# Recognizing an aromatic, acidic surface on a CheX-like protein

The chemotaxis phosphatase CheX-like domain-containing protein from Balneolaceae posed a mixed chemical problem. Its site combined aromatic rings with acidic side chains and exposed loop backbone, so a partner had to cover nonpolar surface while accommodating groups that are costly to take out of water.

Target sequence: MSTTYSDKIHQIAVNTFEITCYMFPLEEWELEDGDSLDKPDGTSRSVVHFDGAAKGGMVIDASGHLIEAIAANMLGVDAASKEEKEGALCEIANIICGNTVPLFAKDNNICYIRPPRMASKDEDLESTFKNMRHEKLQVLLDEGVADISIYYDPEEAS

Starting 65-residue minibinder: NIKKEKKAIRYAKRFFKLISFLFDLLDSIKKSGKGFSEKDIIKIKNLLKAMLKYFILIIEAIFSQ

A model of the two together, with the target as the first chain:
Amino acid sequence: MSTTYSDKIHQIAVNTFEITCYMFPLEEWELEDGDSLDKPDGTSRSVVHFDGAAKGGMVIDASGHLIEAIAANMLGVDAASKEEKEGALCEIANIICGNTVPLFAKDNNICYIRPPRMASKDEDLESTFKNMRHEKLQVLLDEGVADISIYYDPEEAS
Amino acid sequence: NIKKEKKAIRYAKRFFKLISFLFDLLDSIKKSGKGFSEKDIIKIKNLLKAMLKYFILIIEAIFSQ
């Protein structure tokens, strides 16, 4: 029962950032020794639920500098409002999740994603996605860090 | 040094990928037959800004000490 989607989701996320935001992942050699993966500017969280061939959700935690850059590059604004930043994060989450859920499709049974939502960091994701398999990955960009979690029913993966 | 060469090559690859995105966008606009929309202008501006960023990074990687 050792199935991992994290590498495929990482590639999907990288492609999405490249195409929609013109942002590129850092290579290992681009990191200085001792560079931190922390998010000192705080994070915002978007959640996309899905049902159908598989049930679960995708959670994206993105640093404040990254969210600002996403909004700037997608909308063409210099200083994004809170609503613009949240909308941009939700749109990225929608695209990444929408390209991810086909990995769960079997035969003619597909997944349906729900509209993305912002979530409080106080939300208990363990309760929201109780008894679901959890995989986590990180996308490192010059502009900031995105943590991506995928939650899905244990028997949905082949 | 070798790290500077890796930086220059990587930034150049990113620069050329952005050029490819610009050509794809311009070709898409041409095929629409509708000219440049406001959204198209924003996308072109953001692409050109990104290209300039990586052009400068290439120069810095090659010529900085």

All structures and binding outcomes described here came from computation, not from experiment.

In the starting model, the binder's first helix laid Lys6, Lys7 and Arg10 against target Trp29, while Arg14, Lys17 and Leu18 met target Phe24, and Phe21 covered target Glu18, Ile19 and Tyr22. The second helix brought Asn46 and Leu47 to target Tyr22. Each variant was compared with the parent sequence, meaning the best design up to that point. Residues belong to the binder unless identified as the target's.

## Arginine 14 to tyrosine, lysine 43 to arginine

This pair was predicted to be harmless, and the parent sequence stayed. Tyr14 preserved the packing against target Phe24 and the hydrogen bond to the backbone of target Pro25. The salt bridge to target Glu30 disappeared, perhaps offset by a new one between Lys13 and target Glu27. Position 43 remained peripheral.

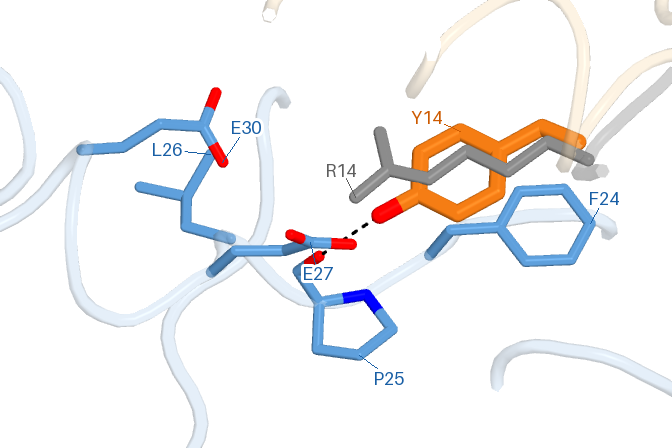
Arginine 14 (gray) to tyrosine (orange), with target Phe24, Pro25, Glu27 and Glu30 in blue. Only one of the repeated predictions is pictured each time, with dashes for its possible hydrogen bonds; the text follows the consensus of the predictions, so the two can differ.

## Lysine 43 to leucine

The modelled interface improved, and the substitution was carried forward. Where lysine had only grazed target Tyr22, leucine rested against target Asn73 and Gly76, and Asn46 gained a hydrogen bond to the backbone of target Ala72. The nonpolar side chain probably seated the second helix better in this pose.

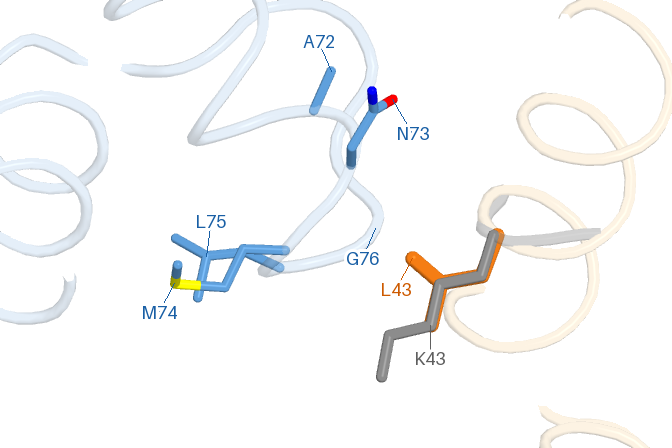
Lysine 43 to leucine near target Ala72, Asn73 and Gly76, with the old binder superimposed on the new pose.

## Isoleucine 42 to leucine, leucine 43 to arginine, leucine 47 to isoleucine

The combination was predicted to be harmful and was dropped. Position 42 gave up its packing on target Gly76, Val77 and Asp78, and position 43 its packing on target Asn73 and Gly76. Ile47 still met target Tyr22, but Asn46 lost its hydrogen bond to target Asn73, suggesting that this end of the interface had loosened.

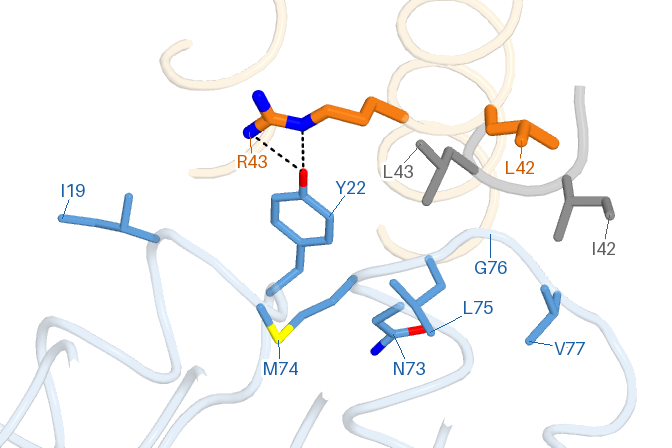
Leucine 43 to arginine and isoleucine 42 to leucine, with target Tyr22, Asn73 and Gly76.

## Lysine 7 to leucine, arginine 10 to lysine, isoleucine 42 to leucine

Together these were predicted to be helpful, giving a new parent sequence. Leu7 kept the contact with target Trp29, a natural partner for a hydrocarbon side chain. Lys10 formed salt bridges with target Glu30 and Asp142, where arginine had paired with target Glu27 and Glu30.

The pose also shifted. Lys13 reached target Glu27, while Arg14 exchanged target Glu30 for Asp142 and added a hydrogen bond to the backbone of target Phe24. Positions 42 and 43 lost their packing. Gains along the first helix apparently outweighed that loss, although no single substitution could be credited.

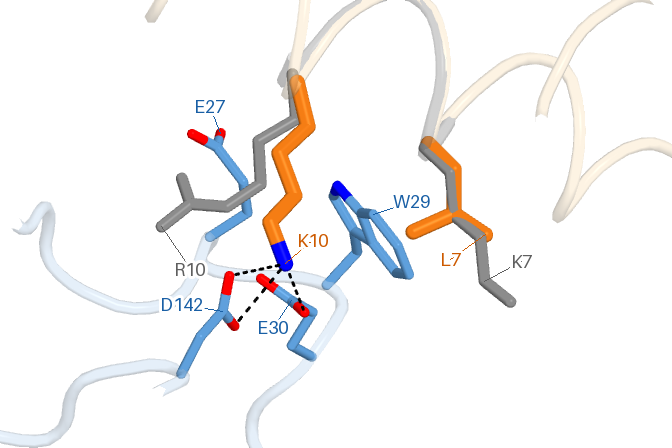
Arginine 10 to lysine and lysine 7 to leucine near target Glu27, Trp29, Glu30 and Asp142, with the old binder superimposed on the new pose.

## Lysine 6 to glycine, lysine 10 to arginine

The modelled interface deteriorated sharply, and the variant was discarded. Glycine had no side chain to lay on target Trp29. Arg10 touched target Glu27 but lacked lysine's bridges to target Glu30 and Asp142, and Lys13 lost its bridge too. Glycine's tendency to destabilize helices may have compounded these losses.

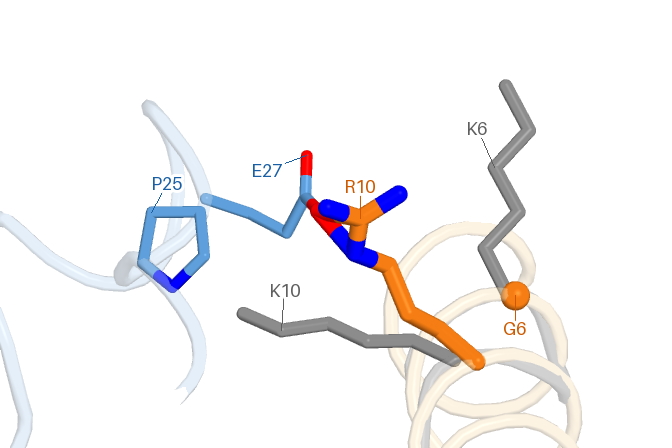
Lysine 10 to arginine and lysine 6 to glycine, with target Pro25 and Glu27.

## Leucine 43 to arginine

This substitution was predicted to be harmless but was not adopted. In the shifted pose, either side chain merely brushed target Tyr22, so there was presumably little packing left to lose.

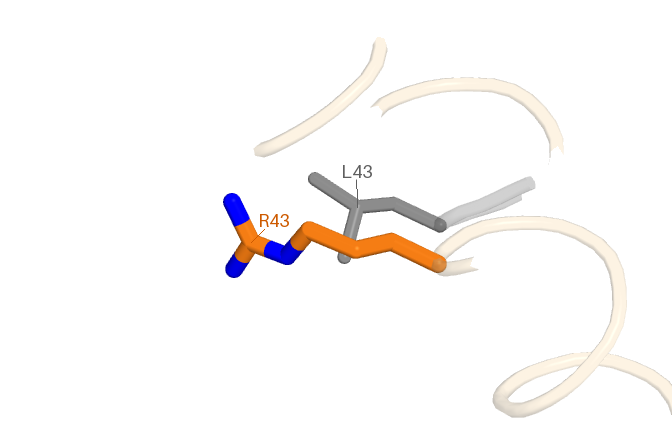
Leucine 43 to arginine, with no target residue close enough to be drawn.

## Lysine 13 to methionine, lysine 49 to asparagine

The modelled interface held steady, and the parent sequence was retained. Met13 abandoned the salt bridge to target Glu27, and Asn49 lost only marginal contacts with target Gly76 and Asp78. A new hydrogen bond from Tyr54 to the backbone of target Tyr22 may have compensated.

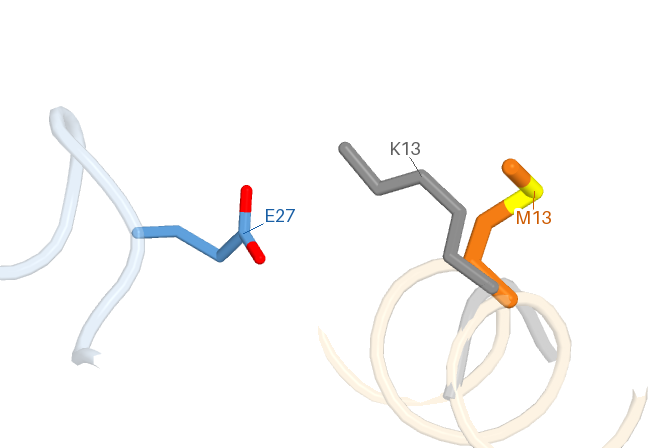
Lysine 13 to methionine, with target Glu27.

## Lysine 13 to arginine, alanine 50 to glutamine

Predicted to be harmful, this pair was set aside. Arg13 kept the bridge to target Glu27, and Gln50, like alanine, lay against target Tyr22, but Lys53 lost its bridge to target Glu143. The larger glutamine may have fitted poorly, though its effect was not isolated.

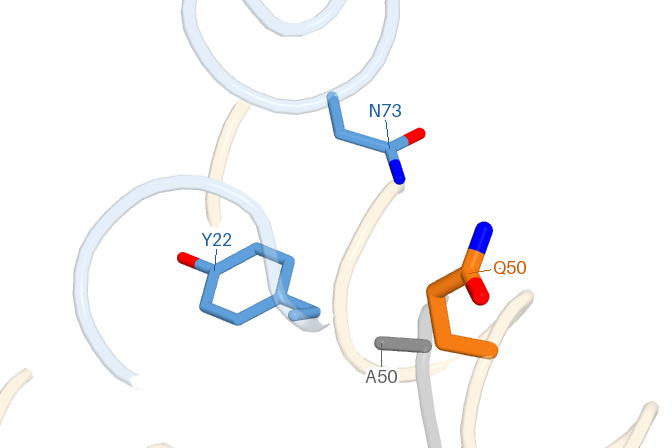
Alanine 50 to glutamine, beside target Tyr22 and Asn73.

## Tyrosine 11 to methionine

The change was predicted to be harmless and was not kept. Neither side chain engaged the target consistently. Elsewhere, Leu7 lost contact with target Trp29, while Tyr54 gained a hydrogen bond to the backbone of target Tyr22.

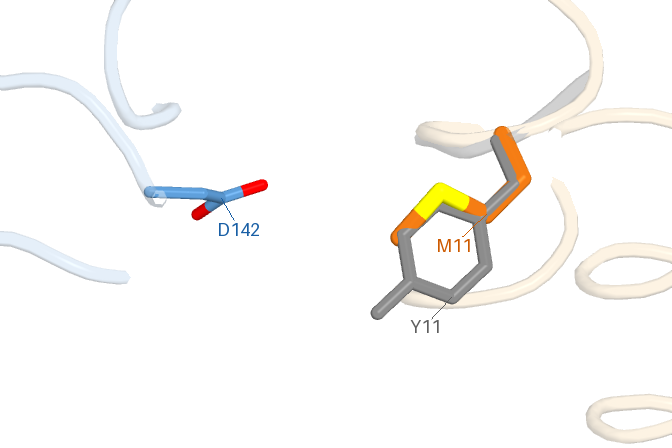
Tyrosine 11 to methionine, with target Asp142.

## Arginine 14 to tryptophan, leucine 47 to valine

The modelled interface deteriorated, so the parent sequence stood. Trp14 lay against target Phe24 and Asp142 but made neither arginine's backbone hydrogen bonds nor its salt bridge. Val47 still reached target Tyr22. Either a bulky ring beside a carboxylate or the smaller side chain at 47 could have been responsible.

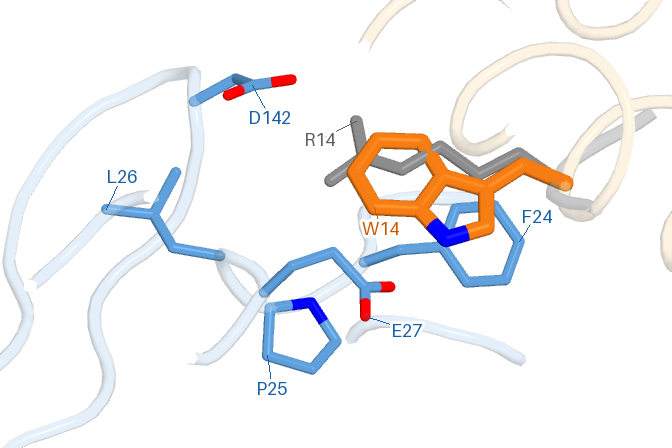
Arginine 14 to tryptophan, near target Phe24, Pro25 and Asp142.

## Arginine 14 to methionine, phenylalanine 21 to leucine, lysine 53 to arginine

These substitutions were predicted to be harmful and went no further. Met14 retained only the packing on target Phe24. Leu21 kept target Tyr22 but released target Glu18 and Ile19, and Arg53 failed to bridge to target Glu143. The cost could not be divided among these losses.

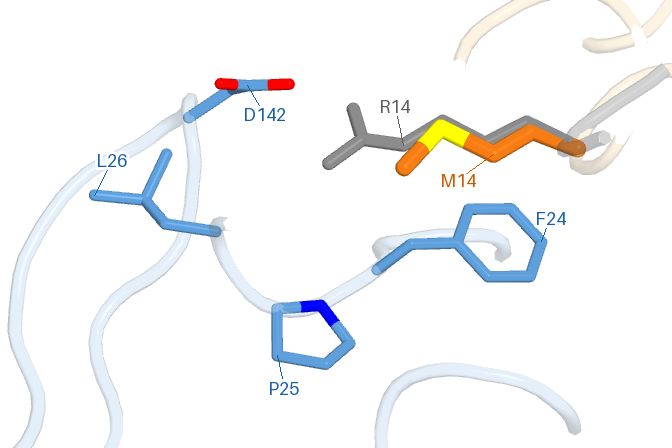
Arginine 14 to methionine, near target Phe24, Pro25 and Asp142.

## Lysine 6 to arginine, arginine 14 to tyrosine

The modelled interface was about as good as before, leaving the parent sequence in place. Arg6 covered target Trp29 as lysine had. Tyr14 lost the bridge to target Asp142 but stayed against target Phe24 and hydrogen-bonded to target Glu27 and the backbone of target Pro25. Its ring and hydroxyl seemed to reproduce arginine's mixed character.

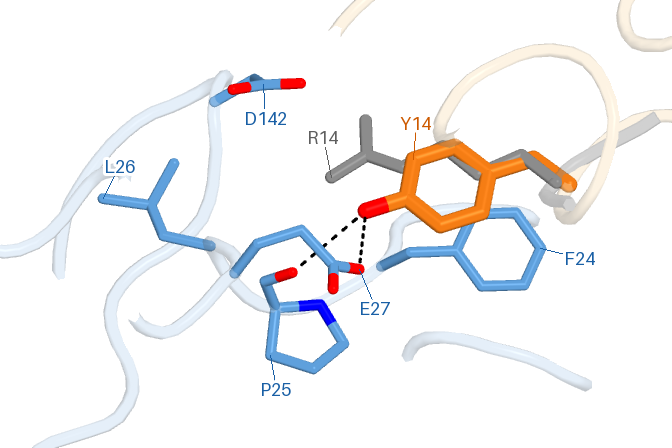
Arginine 14 to tyrosine, among target Phe24, Pro25, Glu27 and Asp142.

## Arginine 14 to glutamine, leucine 18 to threonine, phenylalanine 21 to isoleucine

This variant was predicted to be harmless, though it was not adopted. Gln14 kept only the packing on target Phe24, Thr18 largely withdrew from target Tyr22 and Phe24, and Ile21 held only target Tyr22. Asn46 and Tyr54 gained hydrogen bonds to the target backbone, but the contacts did not fully explain why so much loss was tolerated.

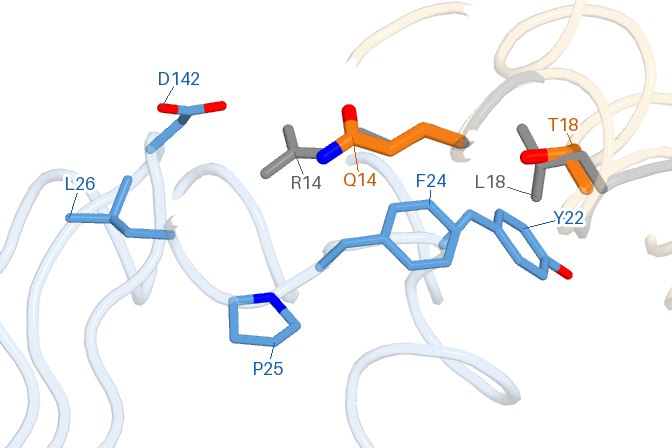
Arginine 14 to glutamine and leucine 18 to threonine, with target Tyr22, Phe24 and Asp142.

## Leucine 7 to phenylalanine, arginine 14 to methionine, phenylalanine 21 to valine

Here the modelled interface deteriorated, and nothing was carried forward. Phe7 still met target Trp29, but Met14 lacked arginine's polar contacts and Val21 scarcely reached target Ile19. Asn46 and Tyr54 gained the same bonds as in the preceding variant, so those bonds alone evidently did not ensure tolerance.

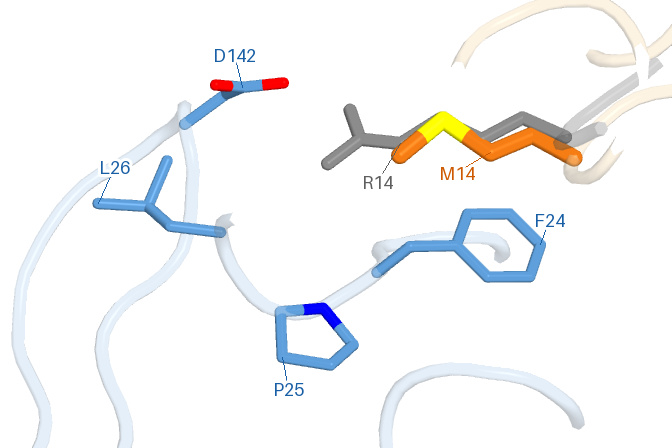
Arginine 14 to methionine, with target Phe24, Pro25, Leu26 and Asp142.

## Lysine 3 to leucine, leucine 47 to tryptophan

This pair was predicted to be helpful and entered the parent sequence. Leu3 maintained the contact with target Trp29. Trp47 kept the packing on target Tyr22 and added a hydrogen bond to the backbone of target Ile19, which an indole NH can donate and a leucine side chain cannot. Asn46 also packed against and hydrogen-bonded to target Tyr22. These gains apparently outweighed the loss of Leu18's contact with that ring and of Lys53's bridge to target Glu143.

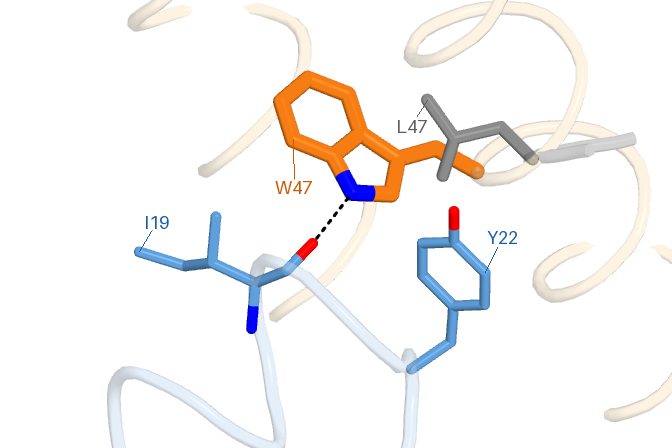
Leucine 47 to tryptophan, beside target Ile19 and Tyr22.

## Isoleucine 56 to aspartate

The modelled interface was essentially unaffected, and the parent sequence was kept. Neither residue made lasting contact with the target, which probably explained the indifference to a new charge.

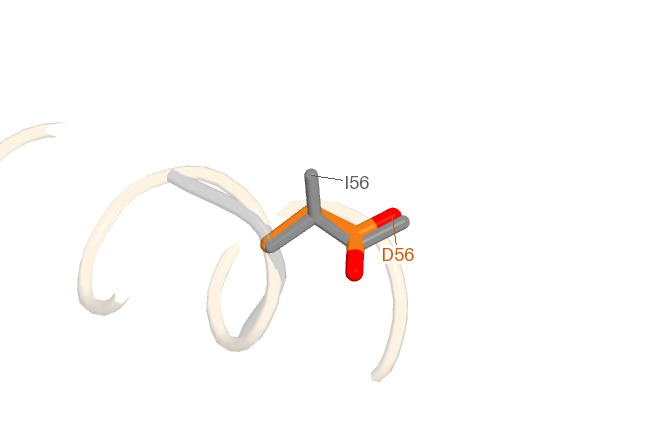
Isoleucine 56 to aspartate, with no target residue near enough to be drawn.

## Phenylalanine 21 to isoleucine, tryptophan 47 to isoleucine

The two substitutions were predicted to be harmless but did not displace the parent sequence. Ile21 only skimmed target Glu18 and Ile19. Ile47 stayed on target Tyr22 without tryptophan's hydrogen bond, and Asn46 lost its bond to that tyrosine. In possible compensation, Leu18 regained target Tyr22 and Lys53 regained target Glu143.

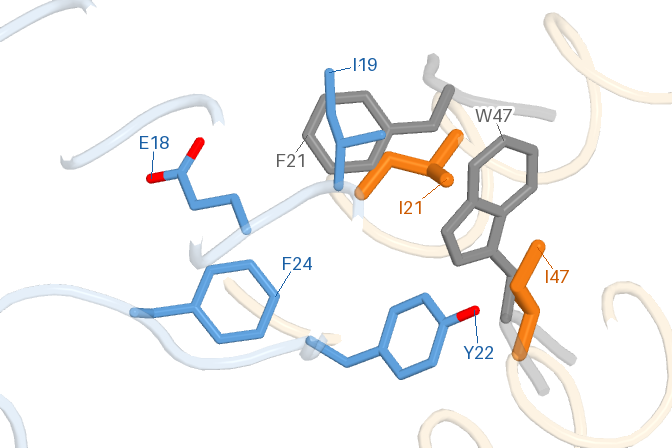
Phenylalanine 21 to isoleucine and tryptophan 47 to isoleucine, with target Glu18, Ile19, Tyr22 and Phe24.

## What the predictions favored

The best design combined leucines at positions 3, 7, 42 and 43 with Lys10 and Trp47. Its interface was modelled with confidence and predicted to be far better than the starting one.

Final sequence: NILKEKLAIKYAKRFFKLISFLFDLLDSIKKSGKGFSEKDILLIKNWLKAMLKYFILIIEAIFSQ

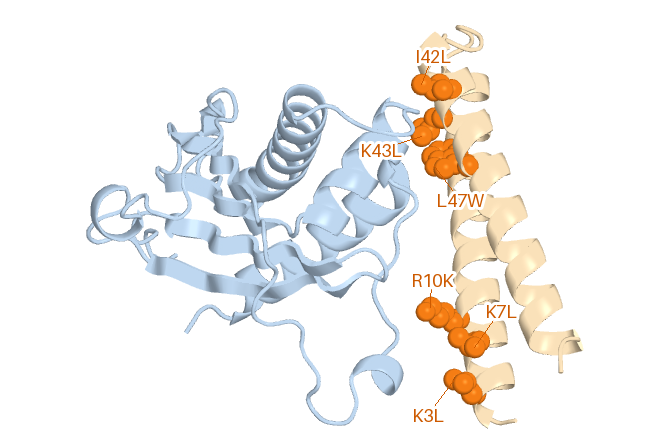
The final complex, with the target pale blue, the binder pale orange and side chains that differ from the start as orange spheres.

The predictions favored nonpolar cover for the target's rings, bordered by positive charge. Leu3, Leu7 and the long side chain of Lys6 covered target Trp29. Leu18 and Tyr54 met target Phe24, Phe21 lay over target Glu18 and Ile19, and Asn46, Trp47 and the small Ala50 surrounded target Tyr22. Lys10 paired with target Glu30 and Asp142, Lys17 with target Glu18, and the more dispensable Lys13 with target Glu27.

Position 14 appeared to suit a side chain that could pack on target Phe24 while offering a polar tip, as arginine, tyrosine and glutamine could. Variants with methionine or tryptophan there fared worse, as did those with leucine or valine at 21 or glutamine at 50, although each carried other substitutions. Isoleucine was tolerated at 21, and positions 11, 43 and 56 accepted change in the later pose. The predictions argued most strongly against glycine at 6 combined with arginine at 10, which removed ring packing and salt bridges together.